# A nanobody on the helices of bacteriohemerythrin

Let's begin with the surface our nanobody covers. It is a stretch of neighbouring helices on bacteriohemerythrin from Desulfocurvus, where hydrophobic and aromatic side chains lie among charged ones, many of them acidic.

Here is the target: MPRIEWNDSLKLGVAKLDKQHEKLVGLMNDLFDACTQGRGADVVEEAIFEAHDYIDYHFTSEQRLMEEYEYPDLGEHVDEHDDYIVQAADDFAVLREGAGDEAREVLERLTGWWVEHIGGPDRGLADFLRAQGLK

And here is the starting nanobody: QVKLEESGGGLVQAGGSLRLSCAASGSRFIFKSMGWFRQAPGKEREFVADISRIAGFTYYADSVKGRFTIYRDNYKNTVYLQMNSLKPEDTAVYYCNAVESGDDYEYWGQGTQVTVSS

A model of the two together, with the target as the first chain:
Amino acid sequence: MPRIEWNDSLKLGVAKLDKQHEKLVGLMNDLFDACTQGRGADVVEEAIFEAHDYIDYHFTSEQRLMEEYEYPDLGEHVDEHDDYIVQAADDFAVLREGAGDEAREVLERLTGWWVEHIGGPDRGLADFLRAQGLK
Amino acid sequence: QVKLEESGGGLVQAGGSLRLSCAASGSRFIFKSMGWFRQAPGKEREFVADISRIAGFTYYADSVKGRFTIYRDNYKNTVYLQMNSLKPEDTAVYYCNAVESGDDYEYWGQGTQVTVSS
Repeated sequence: MPRIEWNDSLKLGVAKLDKQHEKLVGLMNDLFDACTQGRGADVVEEAIFEAHDYIDYHFTSEQRLMEEYEYPDLGEHVDEHDDYIVQAADDFAVLREGAGDEAREVLERLTGWWVEHIGGPDRGLADFLRAQGLK
Repeated sequence: QVKLEESGGGLVQAGGSLRLSCAASGSRFIFKSMGWFRQAPGKEREFVADISRIAGFTYYADSVKGRFTIYRDNYKNTVYLQMNSLKPEDTAVYYCNAVESGDDYEYWGQGTQVTVSS
């Protein structure tokens, strides 16, 4: 999966989530570019750091929202975040070591997850939050 | 109920190595960070090392950089501290620390003694 195209189909109608998801897509695209365009190891390391930092912030932010509004599927939703975290830790390690032939497969796994997660579990969360009055 | 269990402490000669382990149980979710602090007799508890849950970025106190390596196994919910080139000033009780996501609540282990003889 190449770069993610940010567009209205990814918007969920909750401003906080939409802003964070747009930033995430940008960081995933930056990571893809850094790894595939031969920009050097220091550029790759910085792109990984920026992505990892914002993913952690975003997952924390979503968990706080789910706790605040007592989202019924909080447990299942955070389980999906944790599954990503486990796989992403291994995938980022491969990229930081200079992935070679594995880089594209690893990048597709790291970045491709977001389209499915935003359109599925996060849409479910956003629908719930909008029903509670959050815009 | 969250419980942190440290192991791997002991007595070692200066220049030697030890590996500390801390296994977490009772948490459903992966901790936002896991790490180590230490406290020598008569001193305040001080930061040693920390590792994030995503991409494994690590943070070290200046006094241990280059000698200690922190790593974690998210499958086992366990954090490790590899301590090389140990010095007598590394003698302390080492405490495992874990930070819960969401509310940033901190959990602490009971501590494991590390003693480095001259």

We number sequentially along each chain, without an antibody numbering scheme. Every structure and outcome you'll meet is a computed prediction, and real binding may differ.

At the start, the binder's CDR2 loop lies around the target's His52, CDR1 lies by Val78 and Asp82, and CDR3 reaches Gln63 and Arg64. Each variant makes replacements in the binder and is compared with the running best, initially this starting design.

## I30T + R53W + S101G

By the model's reckoning, this variant is a far weaker binder than the running best. Originally, the binder's Ile30 rests on the target's Asp82 and Ile85, Arg53 forms a salt bridge with Asp56, and Ser101 hydrogen-bonds to Gln63. The variant cannot be placed reliably, so its contacts are unknown. Losing the charge pair is one suspect, but all three loops change together.

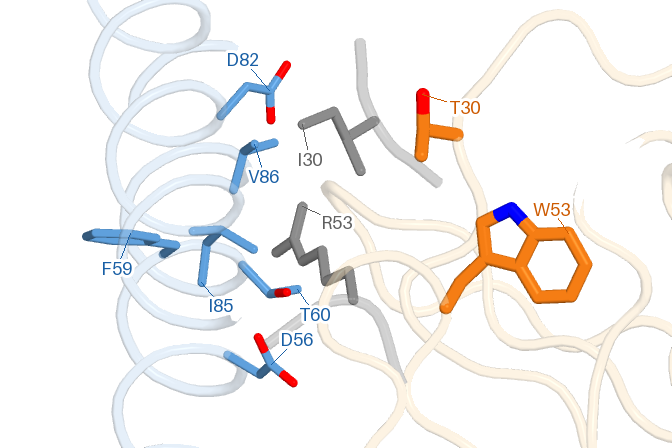
R53W and I30T near the target's Asp56, Asp82 and Ile85, with old side chains in gray, new ones in orange and target residues in blue. These views use one predicted model apiece and draw its polar contacts as dashes; only those that persist from model to model count as bonds in the text.

## S52L + R53H + G102P

This variant is predicted to bind the target worse, and its position is uncertain. In the running best, the binder's Ser52 hydrogen-bonds to the target's His52, and the Gly102 backbone to Arg64. Leucine lacks the hydroxyl, proline constrains the backbone, and histidine, shorter and mostly neutral, is probably a poor stand-in for arginine opposite Asp56.

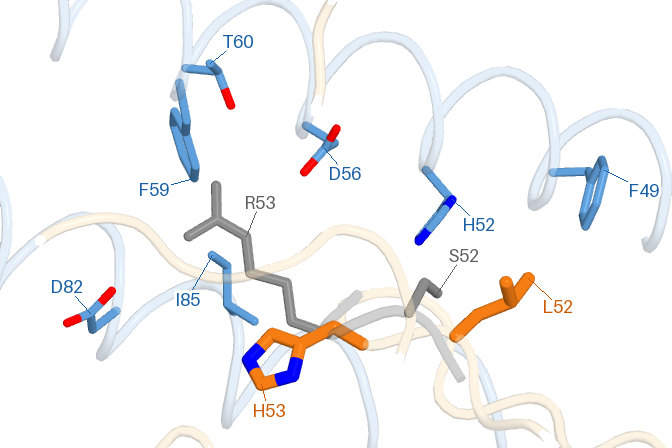
R53H and S52L, with the target's His52, Asp56 and Ile85.

## F29Q

The thing to know about F29Q is that it leaves the predicted interaction about where it was. Phe29, in CDR1, lies against the target's Leu74 and Val78. Glutamine keeps Val78 and trades Leu74 for a hydrogen bond to Gln63, so the gain may offset the loss. We keep the starting design.

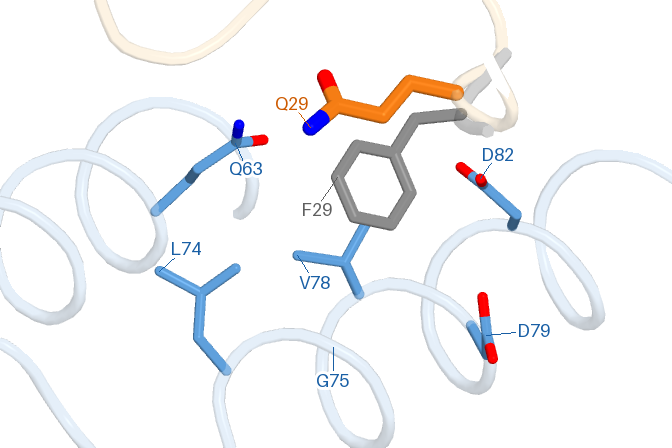
F29Q beside the target's Gln63, Leu74 and Val78.

## S52N + R53T + S101T

The computed outcome here is a large loss of binding, with no dependable arrangement to inspect. Asparagine and threonine could in principle preserve the binder serines' hydrogen bonds to the target's His52 and Gln63. Threonine at 53, though, is short and uncharged and cannot form a salt bridge with Asp56, making it the likeliest culprit.

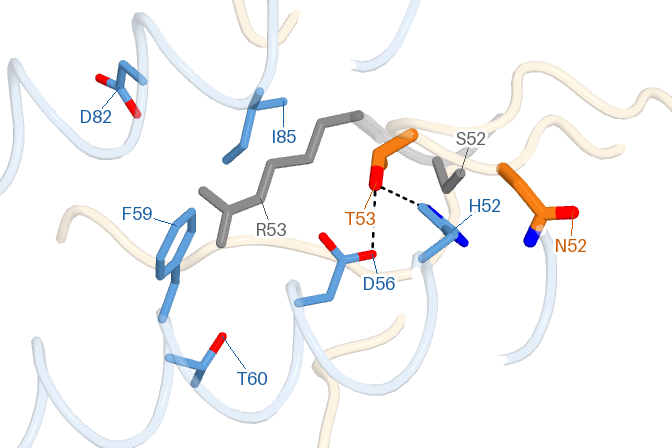
R53T and S52N, with the target's His52, Asp56 and Ile85.

## F57M

The model makes the F57M variant a weaker binder than the running best. Phe57, in CDR2, nestles among the target's Glu45, Ile48, Phe49, His52 and Arg96. Methionine is hydrophobic too, yet the complex no longer takes a clear shape. Since this replacement comes alone, we can infer that the site values a broad, rigid ring over a flexible chain.

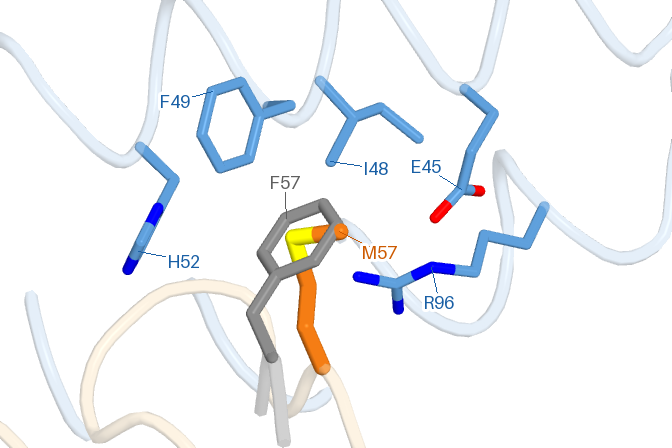
F57M among the target's Glu45, Ile48, Phe49, His52 and Arg96.

## R28I + A55G + S101T

This variant is expected to bind much worse. Isoleucine gives up the charge with which the binder's Arg28 pairs with the target's Asp79. Glycine removes the Ala55 methyl that touches His52 and Phe92, and may loosen a backbone that hydrogen-bonds to Arg96. Threonine adds bulk by Gln63. Without a trustworthy structure, we can't divide the blame.

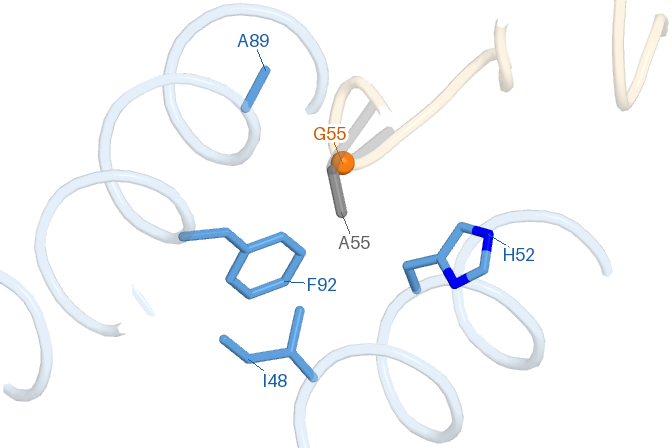
A55G near the target's Ile48, His52 and Phe92.

## F29Y + I30K

Together, these replacements weaken the predicted interaction, and the model is unsure where the binder sits. In CDR1, tyrosine adds a hydroxyl to the ring facing the target's Leu74 and Val78, while lysine puts a charge where isoleucine meets Asp82 and Ile85. Lysine might seem suited to the aspartate, but it may cover Ile85 poorly.

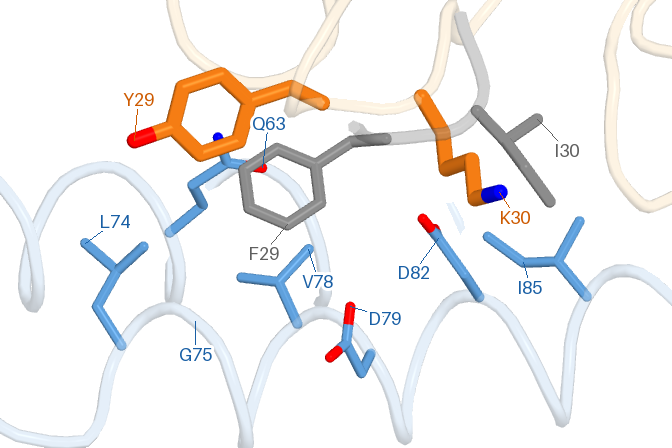
F29Y and I30K laid onto the earlier design's pose, near the target's Leu74, Val78, Asp82 and Ile85.

## R53W

The outcome of R53W alone is a large predicted loss, again without a settled complex. The binder's arginine does two jobs: its charged tip pairs with the target's Asp56, and it also leans on Ile85. Tryptophan is bulky and neutral, and presumably cannot do both. This replacement could account for our first variant's loss by itself, so that result says little about I30T or S101G.

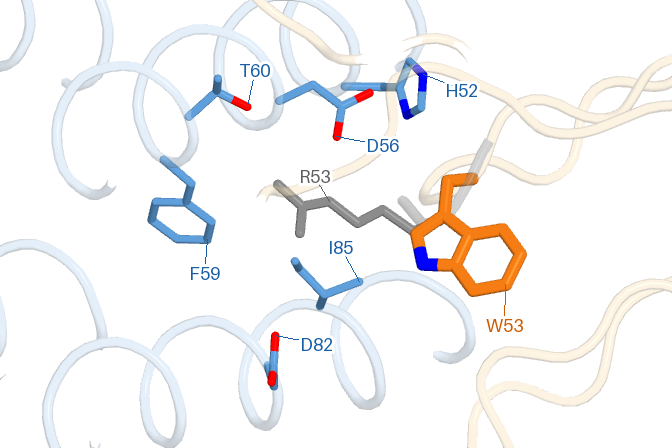
R53W, with the target's His52, Asp56 and Ile85.

## F29Y + S52R + Y59W

By the model's reckoning, this variant is a stronger binder, and it becomes the running best. In CDR2, Arg52 keeps serine's hydrogen bond to the target's His52 and adds a salt bridge to Asp53. Trp59 settles against Phe49, which tyrosine only grazed. Tyr29, meanwhile, leaves Leu74 and Val78 and just brushes Gln63.

Other contacts shift too. The binder's Ser101 moves from Gln63 to Asp56 and Thr60, Arg28 loses Asp79, and Gly102 loses Arg64. The added charge pair and larger ring plausibly outweigh those losses, though neither is tested alone.

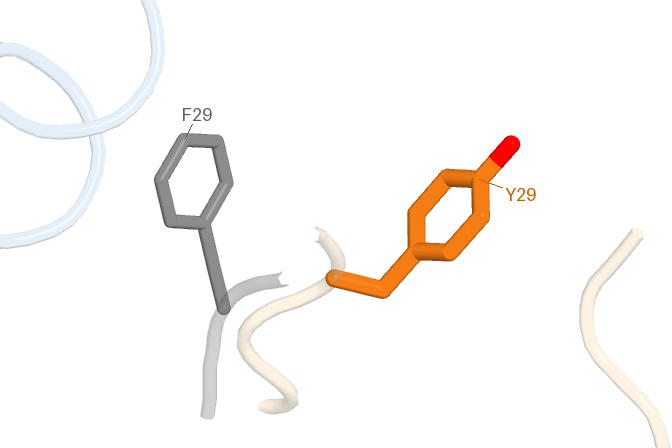
F29Y, with the old binder laid onto the new pose and no target residue close enough to draw.

## A55F + F57Q

This variant is predicted to bind far worse, and it finds no convincing fit. Phenylalanine may crowd the spot where the binder's Ala55 meets the target's His52 and Phe92. Glutamine removes the ring that lies against Ile48 and Phe49. Adding an aromatic group at 55 apparently does not make up for taking one from 57.

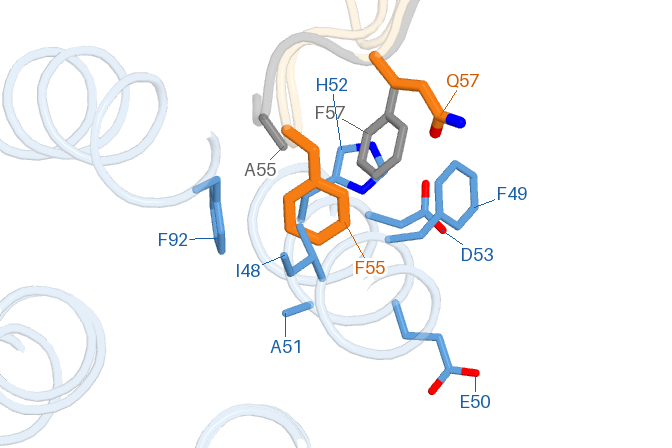
A55F and F57Q laid onto the earlier design's pose, near the target's Ile48, Phe49, His52 and Phe92.

## R53T + A55L + D103L

The thing to know about this trio is that it greatly weakens the modelled interaction. Threonine again forfeits the salt bridge to the target's Asp56, and leucine enlarges position 55 beside Phe92. In CDR3, Asp103 has only a glancing contact with Arg64 to lose. The new contacts are unresolved, but the CDR2 replacements seem the likelier causes.

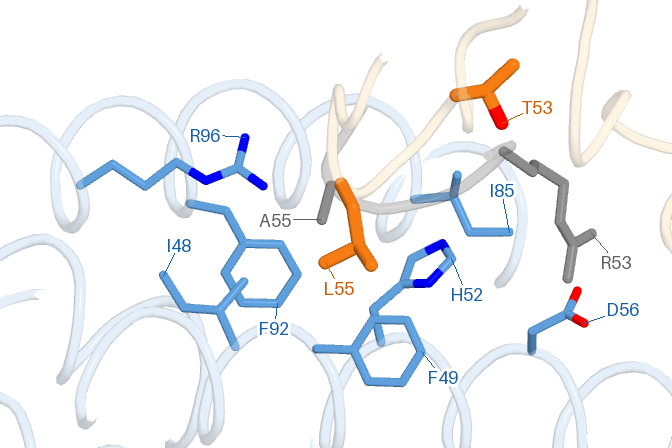
A55L and R53T, with the target's His52, Asp56, Ile85 and Phe92.

## Y29P + I30V

The predicted outcome is a loss of binding. Tyr29 only skims the target's Gln63, and proline makes no lasting contact at all. Ile30, which in this running best rests on Thr60 and Gln63, becomes a shorter valine that scarcely reaches them or Asp56. CDR1 appears to lose what hold it has.

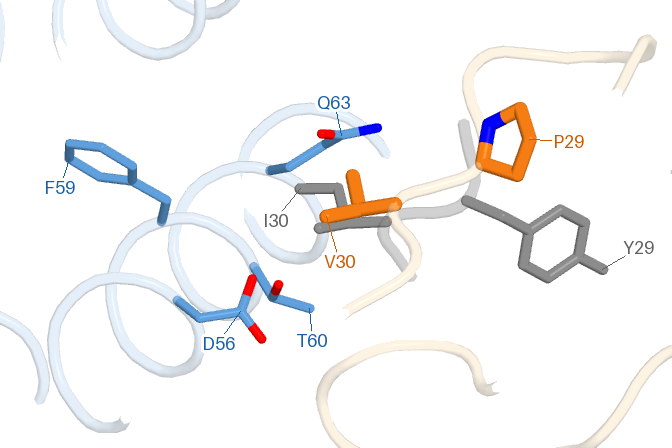
I30V and Y29P, with the target's Asp56, Thr60 and Gln63.

## Y105P

The model rates the Y105P variant a stronger binder, so we carry it forward. Neither tyrosine nor proline at this CDR3 position makes steady contact with the target, so direct contacts don't explain it. Elsewhere, the binder's Asp104 gains a salt bridge to Arg64, Tyr29 a hydrogen bond to Glu67, and Ile30 a contact with Ile85, while Ser101 lets go of Asp56. Proline may be shaping the loop in a way that helps the binder seat.

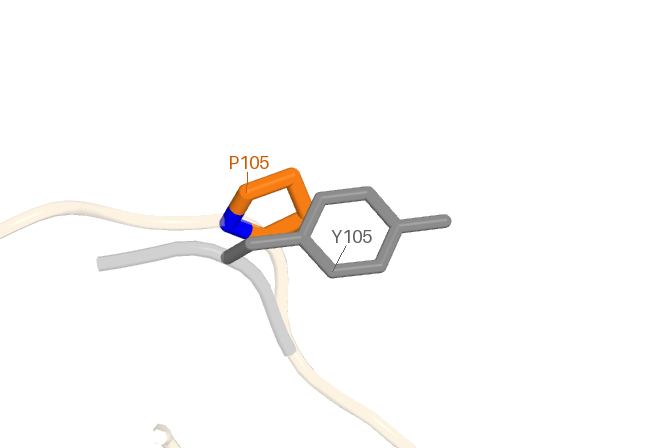
Y105P, with the old binder laid onto the new pose and no target residue near enough to show.

## R28K + F57H + W59D

This variant is computed to bind much worse. In the running best, the binder's Arg28 pairs with the target's Asp79 and Asp82, hydrogen-bonds to the Gly75 backbone and lies on Val78. Lysine keeps the charge, yet manages only a faint touch on Val78. Asp59 abandons Phe49, and the Asp104 salt bridge to Arg64 goes too.

His57 stays against Ile48, Phe49 and His52 and even hydrogen-bonds to Glu45 and Arg96. Those new bonds evidently don't compensate for the combined losses.

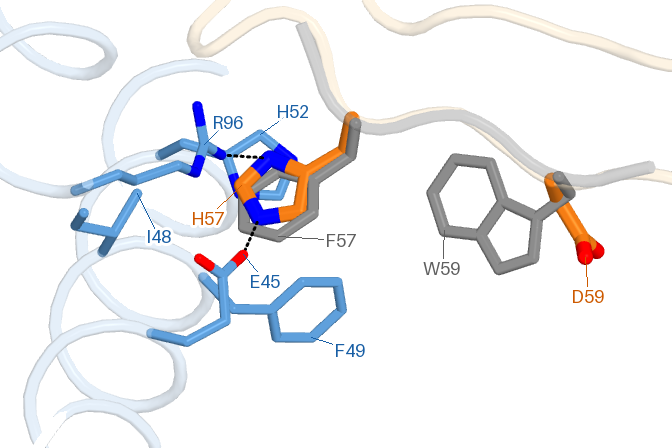
F57H and W59D, with the target's Glu45, Ile48, Phe49, His52 and Arg96.

## I30M + S101G

This pair strengthens the predicted interaction and gives us a new running best. The binder's Met30 covers the target's Asp82 and Ile85, just as isoleucine does. Gly101 stays in light contact with Thr60 and Arg64 and no longer brushes Gln63. Ile54 actually loses Phe92, and Ala55 loses His52. The contacts don't account for the gain, and we can't credit either replacement separately.

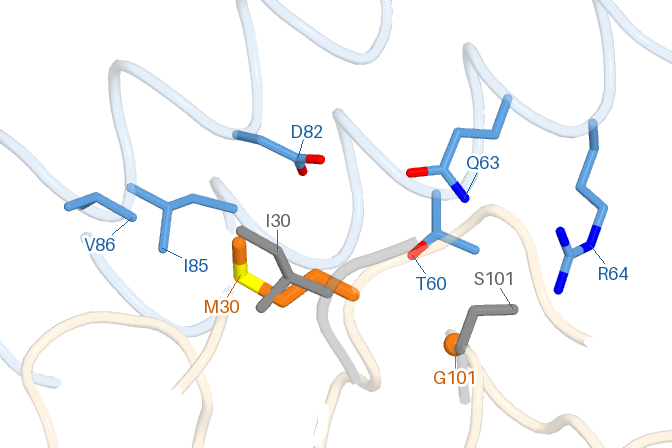
I30M and S101G, with the target's Thr60, Gln63, Arg64, Asp82 and Ile85.

## R52Y + A55Y + G56L

The outcome here is a steep loss of predicted binding, with no credible placement. Tyrosine at 52 cannot keep arginine's salt bridge to the target's Asp53. The other replacements put large side chains where the binder's Ala55 and Gly56 come close to Phe92 and Arg96, which probably crowds that part of CDR2.

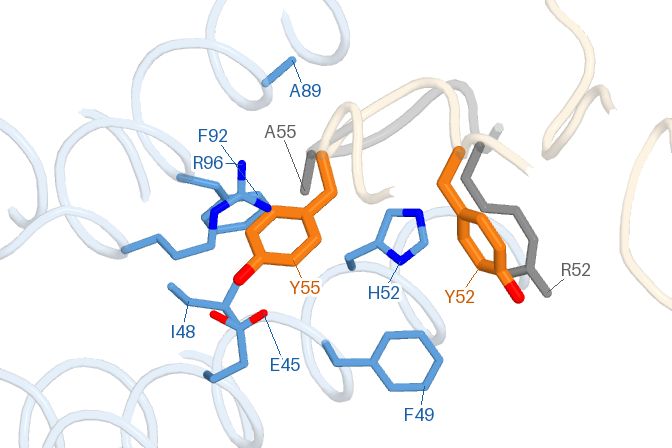
A55Y and R52Y, with the target's His52, Phe92 and Arg96.

## I54Y + F57L

By the model's reckoning, this variant is a far weaker binder, and its orientation is left in doubt. The binder's Ile54 fits among the target's His52, Ile55, Asp56 and Ile85, where tyrosine may be too large. Leucine at 57, like methionine earlier, is hydrophobic but offers no flat ring to Phe49 and His52.

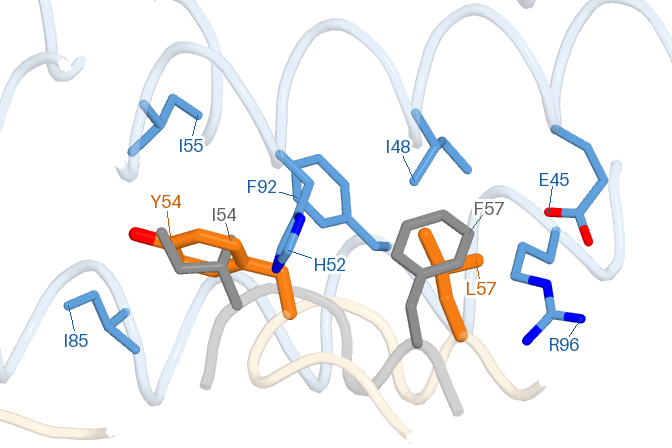
I54Y and F57L, with the target's Ile48, His52, Ile55 and Ile85.

## What this target wants

The overall best design carries F29Y + I30M + S52R + Y59W + S101G + Y105P. It is predicted to bind far better than the start, though the modelled interface is only moderately certain.

Here is its sequence: QVKLEESGGGLVQAGGSLRLSCAASGSRYMFKSMGWFRQAPGKEREFVADIRRIAGFTWYADSVKGRFTIYRDNYKNTVYLQMNSLKPEDTAVYYCNAVEGGDDPEYWGQGTQVTVSS

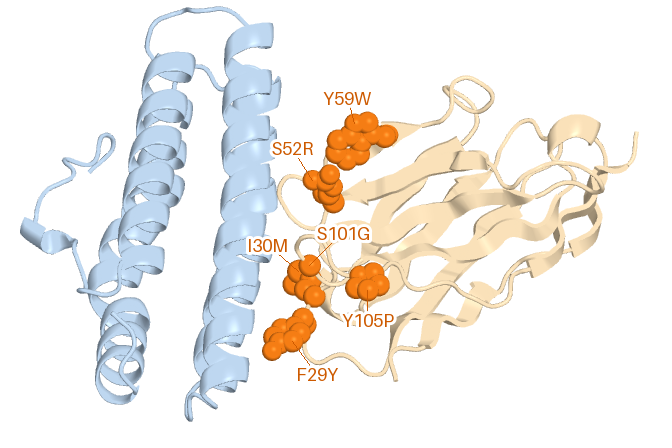
The whole final complex, with the target in pale blue, the binder in pale orange and side chains that differ from the start as orange spheres.

The predictions favor a CDR2 that brings positive charge to the target's acids and close-fitting nonpolar groups around its His52. That means the binder's Arg53 opposite Asp56 and Arg52 opposite Asp53, with Ile54 against Ile55 and Ile85, a small Ala55 by Phe92, and the rings of Phe57 and Trp59 on Phe49. The evidence is firmest for Arg53 and Phe57, where single replacements lower predicted binding.

CDR1 looks more adaptable. The models favor a sizeable hydrophobic side chain at 30 over the target's Ile85, and Tyr29 ends up on Val78 with a hydrogen bond to Glu67. In CDR3, they favor Asp104 facing the target's Arg64 and proline at 105, which seems to help indirectly.

What the predictions advise against is removing the arginine at 53 or the phenyl ring at 57 and, on evidence from combined replacements only, enlarging 54, changing the size of 55 or putting an acid at 59.